Student: The target is the tail assembly chaperone from Kitasatospora cheerisanensis KCTC 2395: MTNTPVSLAGLMQEAEQTYTGLPIELRAGGTATLLNPVMLDDETREHAVELMAALDAADGTSIGDQVDAVRTALVSVADDQDAVHEEIRDWPVPALLLVLQHYMKAVQLGEASSSSS

The starting minibinder is: SSREYREERVESFSRHAEQFQELYERMEEDDEPSEELEEEAQALLGAAFSDFRNFFRRQFDEFLSQ

Here is the predicted structure of the unmutated complex.
Amino acid sequence: MTNTPVSLAGLMQEAEQTYTGLPIELRAGGTATLLNPVMLDDETREHAVELMAALDAADGTSIGDQVDAVRTALVSVADDQDAVHEEIRDWPVPALLLVLQHYMKAVQLGEASSSSS
Amino acid sequence: SSREYREERVESFSRHAEQFQELYERMEEDDEPSEELEEEAQALLGAAFSDFRNFFRRQFDEFLSQ
Repeated sequence: MTNTPVSLAGLMQEAEQTYTGLPIELRAGGTATLLNPVMLDDETREHAVELMAALDAADGTSIGDQVDAVRTALVSVADDQDAVHEEIRDWPVPALLLVLQHYMKAVQLGEASSSSS
Repeated sequence: SSREYREERVESFSRHAEQFQELYERMEEDDEPSEELEEEAQALLGAAFSDFRNFFRRQFDEFLSQ
């Protein structure tokens, strides 16, 4: 048990360990993170409703349209949206599928860890 | 539960993506892949993206519903 007062820094560290995202290395340099949706700010969350509608509308369309919608969704959860947009705009479909798989697992892993704390 | 649902989407996504990757490799080796092969690949890709959409929506719905 701990009696320490809560702090923003401590709460943010706990949140980052609980709601994990997926870091990606950028060819332009540095790292960006595809954030767990829980960690998104209010503006990004407001746009997420529009992104869900776009993903639903892409269902059943051409592969290219579906891929474009997925790229938009990945950018929408990025902590550096411009950087992720530039990085993934030319990724081939197999790379997009793999990053989606890793993202889904990263989000799910964080939730499993929090249930054990 | 919502966690179990999301876990099922991850597993389903992984199956569809693996199957798509196998077909993608065959299509890369073929100058003129058959219409049936292309249709199967498109269906697998669509299924994988559907798994992602459902995972992503469930995560957001939980978050937005507070």

Tutor: Every structure and binding effect here is inferred by computation, not observed.

Student: Do valine in place of Phe20 and leucine in place of Phe55 make the binder better or worse?

Tutor: Worse, by prediction. The smaller side chains keep the target's Leu97 and Met104, respectively, but lose Val93 and Val107. Salt bridges to its Asp56 and Asp59 also go. Thinner packing may contribute, but neither mutation is isolated.

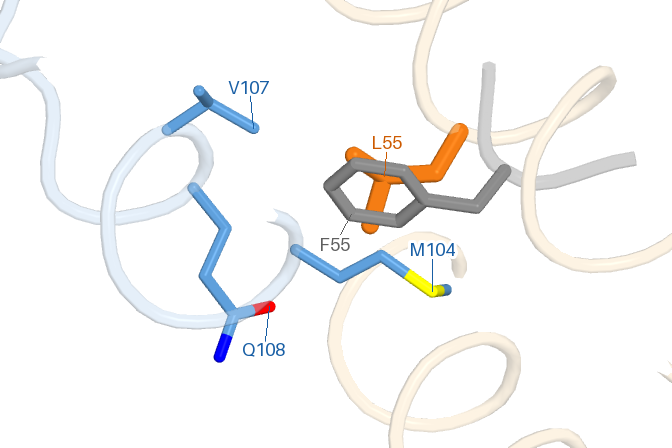
Leucine in place of Phe55 near Met104 and Val107, with the old side chain gray, the new orange and target residues blue. In every panel, a dashed line is a polar contact in that particular model; only those that persist from model to model count as bonds in the text.

Student: Is complex formation favoured by isoleucine in place of Val10 and tryptophan in place of Tyr24?

Tutor: It is predicted to be about unchanged. Ile10 adds the target's Gln108 to Met104 and Lys105, and Trp24 adds Val93 to Pro94. However, the binder's Arg53 loses its salt bridge to Asp59.

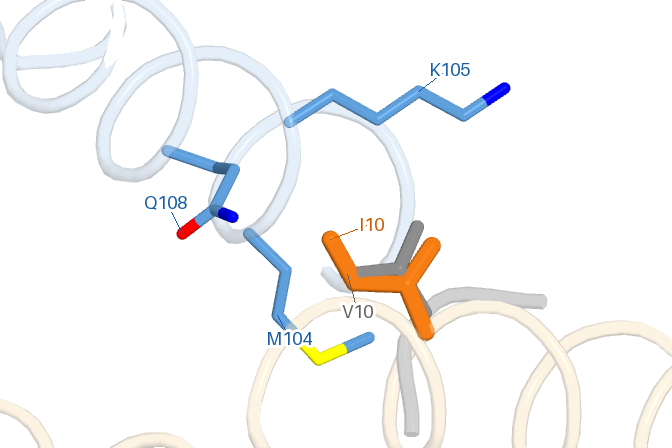
Isoleucine in place of Val10, beside the target's Met104, Lys105 and Gln108.

Student: Are serine in place of Arg3 and valine in place of Phe55 worth pursuing?

Tutor: No, predicted binding is worse. Arg3 hydrogen-bonds to the target's Ser115, whereas the short serine finds no steady partner. Val55 keeps the target's Met104 but loses Val107. Either loss could matter.

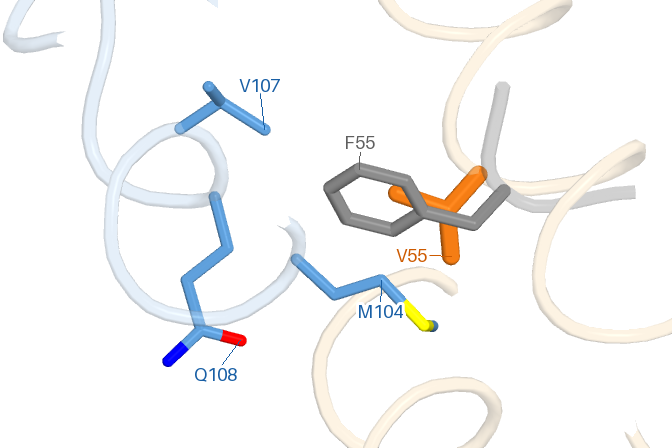
Valine in place of Phe55, near the target's Met104 and Val107.

Student: How does the binder fare with lysine in place of Arg53 and methionine in place of Gln59?

Tutor: Comparably, in the predictions. Lysine keeps the positive charge, with the salt bridge moving from the target's Asp59 to Asp56. Methionine gives up a hydrogen bond to the target's Asn36, stays against Pro37 and adds Val107, a seemingly even trade.

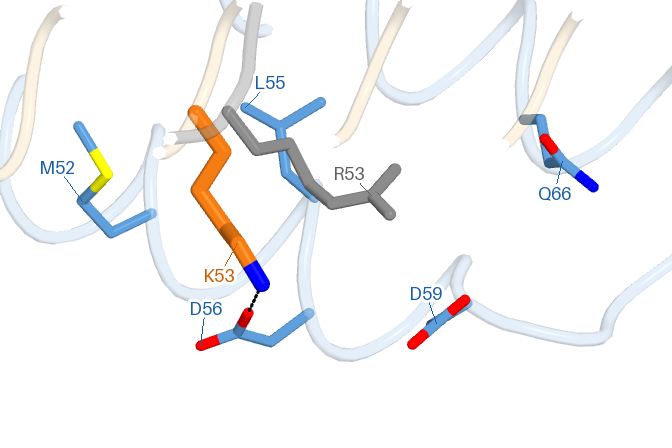
Lysine in place of Arg53, near the target's Leu55, Asp56 and Asp59.

Student: Do leucine in place of Phe13 and asparagine in place of Phe52 favour the complex?

Tutor: They are predicted to disfavour it strongly. Both original rings, one from each helix, lie against the target's Leu100 and Met104. Phe13 also meets Leu97 and Gln101, and Phe52 meets Tyr103. The mutant has no reliable placement, perhaps because a smaller and a polar side chain cannot fill this largely hydrophobic patch.

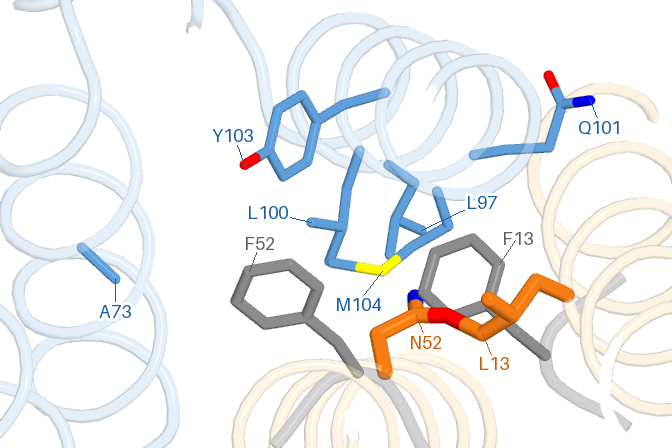
Leucine in place of Phe13 and asparagine in place of Phe52, with the target's Leu100, Tyr103 and Met104.

Student: Is a mutant with proline in place of Val10 and glutamine in place of Leu45 promising?

Tutor: No, it is expected to bind far worse. Pro10 loses the target's Lys105, and proline tends to disrupt helices. Gln45 trades hydrophobic packing on the target's Ile63, Val93 and Leu97 for a hydrogen bond to Gln66. Both are plausible causes.

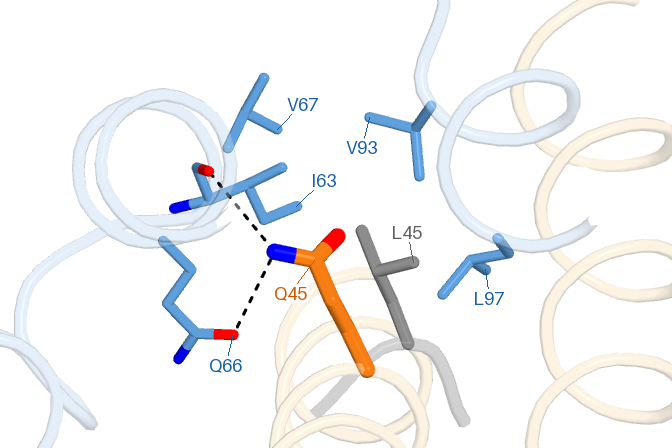
Glutamine in place of Leu45, near the target's Ile63, Gln66, Val93 and Leu97.

Student: Do valine in place of Phe49 and leucine in place of Phe55 improve or weaken the binder?

Tutor: Neither, by prediction. Phe49 touches the target's Gln66, Val67, Val70, Leu97 and Leu100, while valine reaches only Leu55. The leucine again loses the target's Val107. The contacts hardly explain this tolerance, but neither ring appears indispensable.

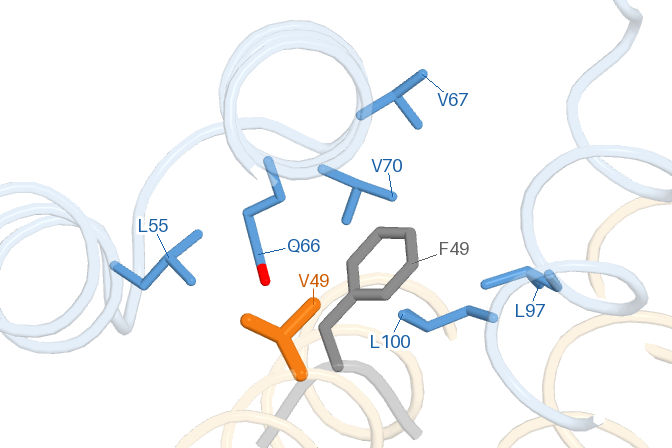
Valine in place of Phe49, near the target's Leu55, Gln66 and Val70.

Student: Does the complex form more readily with arginine in place of Gln59 and leucine in place of Phe60?

Tutor: About as readily, the predictions say. Arg59 loses the hydrogen bond to the target's Asn36, and Leu60 exchanges Leu40 and Ala48 for Arg45. Both still rest on Pro37, which may be enough.

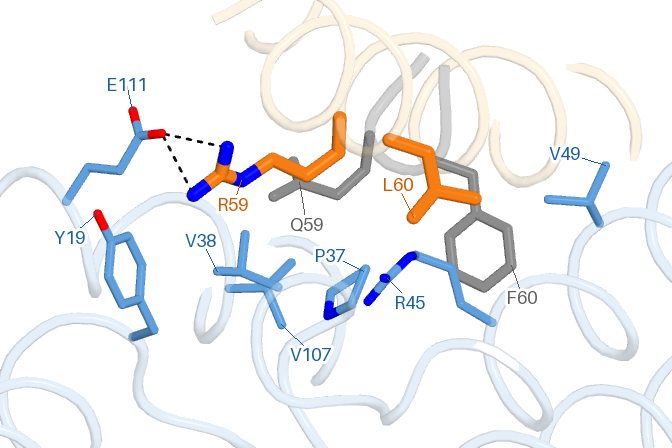
Arginine in place of Gln59 and leucine in place of Phe60, near the target's Pro37 and Arg45.

Student: Is it worth combining asparagine in place of Gln21 with arginine in place of Gln59?

Tutor: Not for predicted binding, which stays similar. The shorter amide still reaches the target's Pro94, and arginine again keeps Pro37. The hydrogen bond to Asn36 looks dispensable.

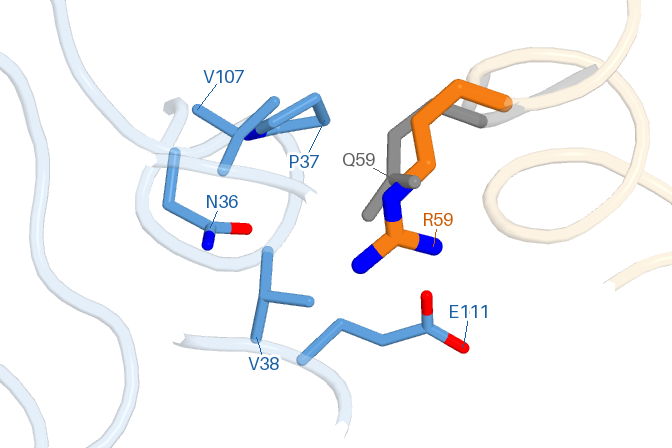
Arginine in place of Gln59, near the target's Asn36 and Pro37.

Student: Is the binder better or worse with tyrosine in place of Phe20 and valine in place of Leu45?

Tutor: It is modelled as comparable. Tyr20 keeps the target's Val93 and Leu97 and adds Pro94. Val45 loses Leu97 but holds Ile63 and Val93. A ring and a branched hydrophobic side chain apparently still cover this surface.

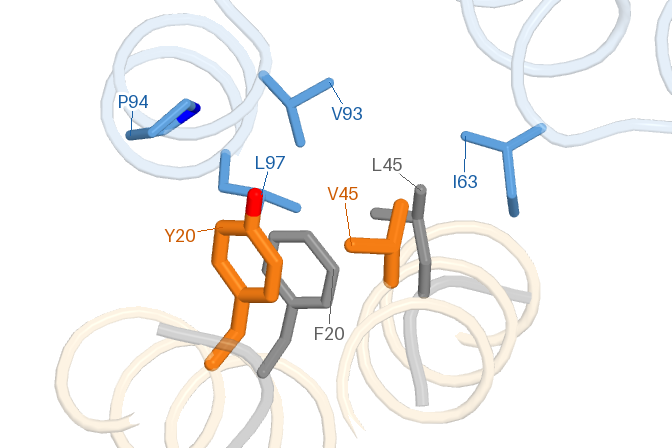
Tyrosine in place of Phe20 and valine in place of Leu45, with the target's Ile63, Val93, Pro94 and Leu97.

Student: Do phenylalanine in place of Arg57 and glutamine in place of Phe63 favour or disfavour association?

Tutor: Neither, as computed. Phe57 gives up the salt bridge to the target's Asp56, keeps Met52 and gains Val49, so packing may compensate for charge. Gln63 retains the target's Val38 but loses Arg45.

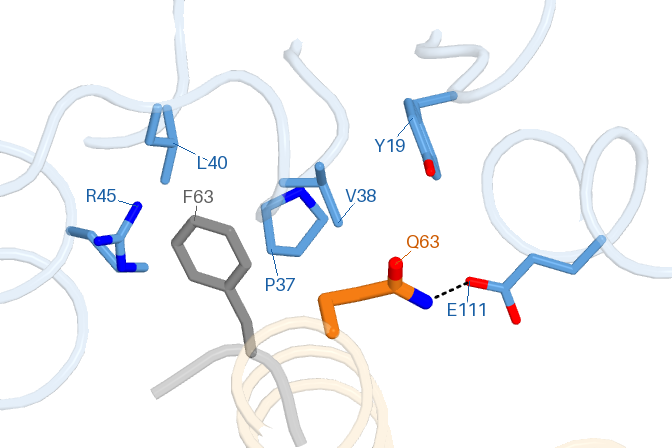
Glutamine in place of Phe63, near the target's Val38 and Arg45.

Student: Should isoleucine in place of Phe60 and tyrosine in place of Phe63 be pursued?

Tutor: Not for binding, which is predicted to stay level. Ile60 meets the target's Pro37 and Arg45, as leucine does, and Tyr63 keeps only Val38. This end of the helix seems permissive. The starting sequence remains the best design so far.

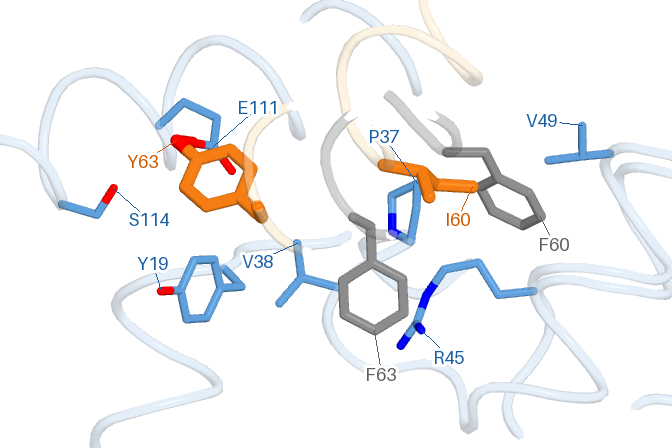
Isoleucine in place of Phe60 and tyrosine in place of Phe63, near the target's Pro37, Val38 and Arg45.

Student: Do leucine in place of Phe49 and tryptophan in place of Phe56 give a better or a worse binder?

Tutor: A better one, by prediction, and both carry forward. Trp56 keeps the target's Pro37, Met52, Val77 and Tyr103, adds Leu40, Ala48 and Val49, and hydrogen-bonds to Tyr103. The larger indole probably fills this pocket more fully, and it has an NH that phenylalanine lacks. Leu49 retains only the target's Gln66 and Val70. The contacts point to tryptophan, though its effect is not isolated.

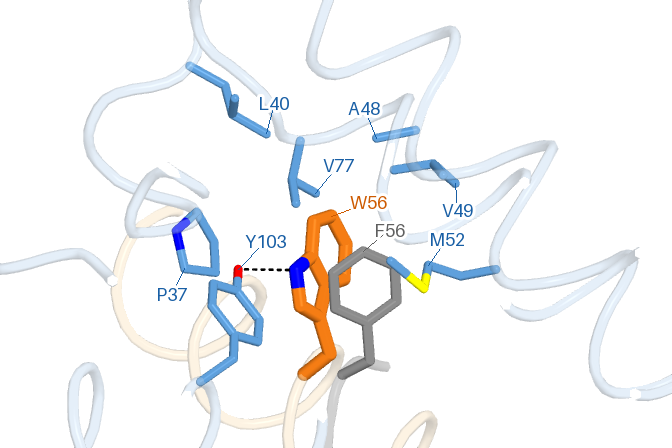
Tryptophan in place of Phe56, among the target's Pro37, Leu40, Ala48, Val49, Met52, Val77 and Tyr103.

Student: On that design, is the complex favoured by lysine in place of Phe13 and phenylalanine in place of Leu45?

Tutor: It is strongly disfavoured in the predictions. Phe13 lies against the target's Leu100, Gln101 and Met104, and Leu45 against Ile63, Gln66 and Leu97, but the mutant cannot be placed with confidence. Lysine may bring charge into a greasy site, and the new ring may crowd its neighbours.

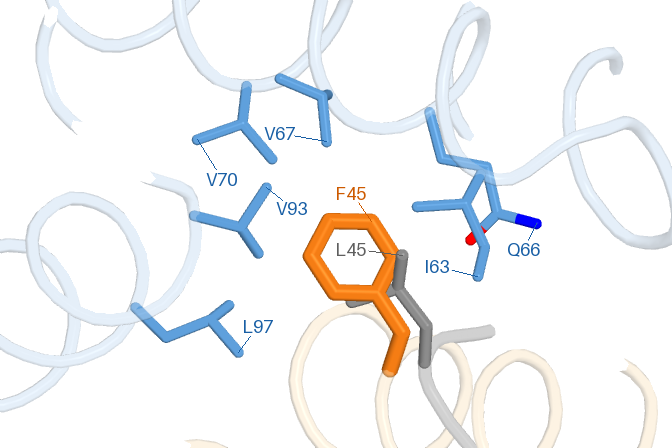
Phenylalanine in place of Leu45, with the target's Ile63, Gln66 and Leu97.

Student: Are isoleucine in place of Val10 and leucine in place of Phe60 worth adopting?

Tutor: Yes, predicted binding improves, making this the best design so far. Ile10 again reaches the target's Gln108. Leu60 keeps Pro37 and Arg45 while releasing Val49. Neither brings a gain in its earlier pairing, so context may matter: Trp56 now covers the target's Leu40 and Ala48, and a smaller neighbour might suit it.

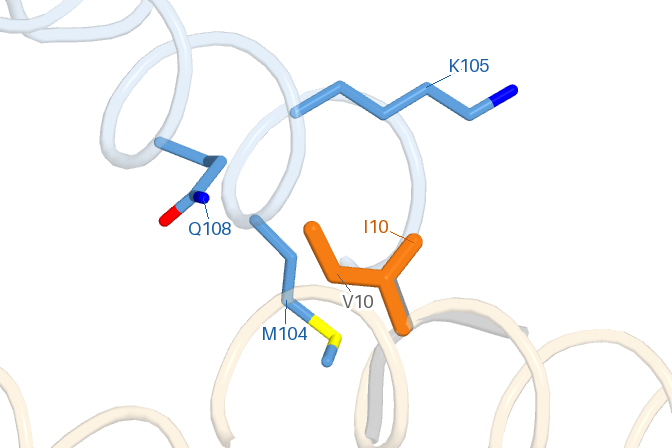
Isoleucine in place of Val10, beside the target's Met104, Lys105 and Gln108.

Student: Do isoleucine in place of Ser14 and lysine in place of Arg53 make that binder better or worse?

Tutor: Better, by prediction, and both are kept. Ile14 replaces a hydrogen bond to the target's Gln101 with packing against it. Lys53 preserves the Met52 contact and Asp56 salt bridge that arginine makes in this background, and adds the target's Leu55. Extra nonpolar contact may help, though the credit cannot be divided.

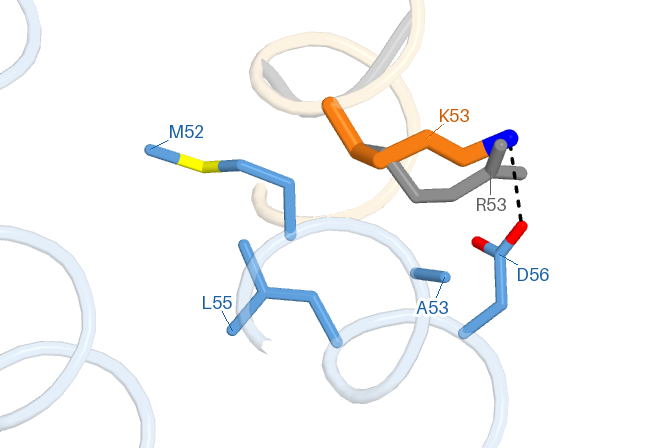
Lysine in place of Arg53, near the target's Met52, Leu55 and Asp56.

Student: Which design is best overall?

Tutor: That last mutant, with Ile10, Ile14, Leu49, Lys53, Trp56 and Leu60. It is predicted to bind far better than the start, with a confidently modelled interface: SSREYREERIESFIRHAEQFQELYERMEEDDEPSEELEEEAQALLGAALSDFKNFWRRQLDEFLSQ

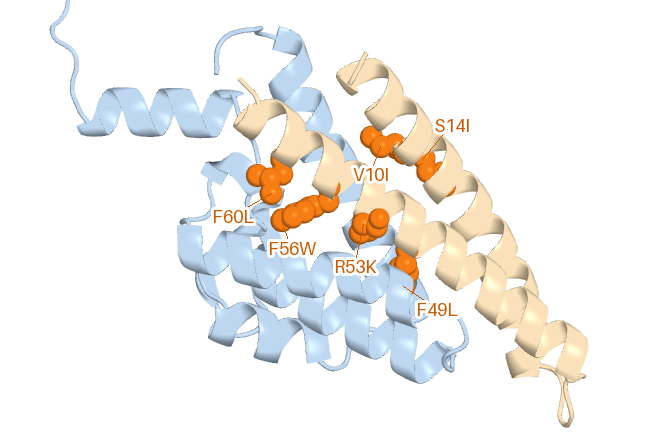
The final complex, with the target pale blue, the binder pale orange and side chains that differ from the start as orange spheres.

Student: What does this target want from a binder?

Tutor: The predictions favour a broad hydrophobic face across both helices. Keep the binder's Phe13 and Phe52 against the target's Leu100 and Met104, and put tryptophan at 56, in the pocket with Met52 and Tyr103. Near the target's Ile63, they favour a ring at binder position 20 and a modest aliphatic side chain at 45. Isoleucine at 10 and 14 and leucine at 49 and 60 fit around this core, while lysine at 53 offers both packing and a charge for the target's Asp56. Binder positions 57, 59 and 63 appear more forgiving.

Avoid what appears in the mutants with the largest predicted losses: leucine or lysine at 13, asparagine at 52, glutamine or phenylalanine at 45, and proline at 10. Be cautious about shrinking Phe55 along with Arg3 or Phe20. All these mutations come in pairs, so each preference is an inference.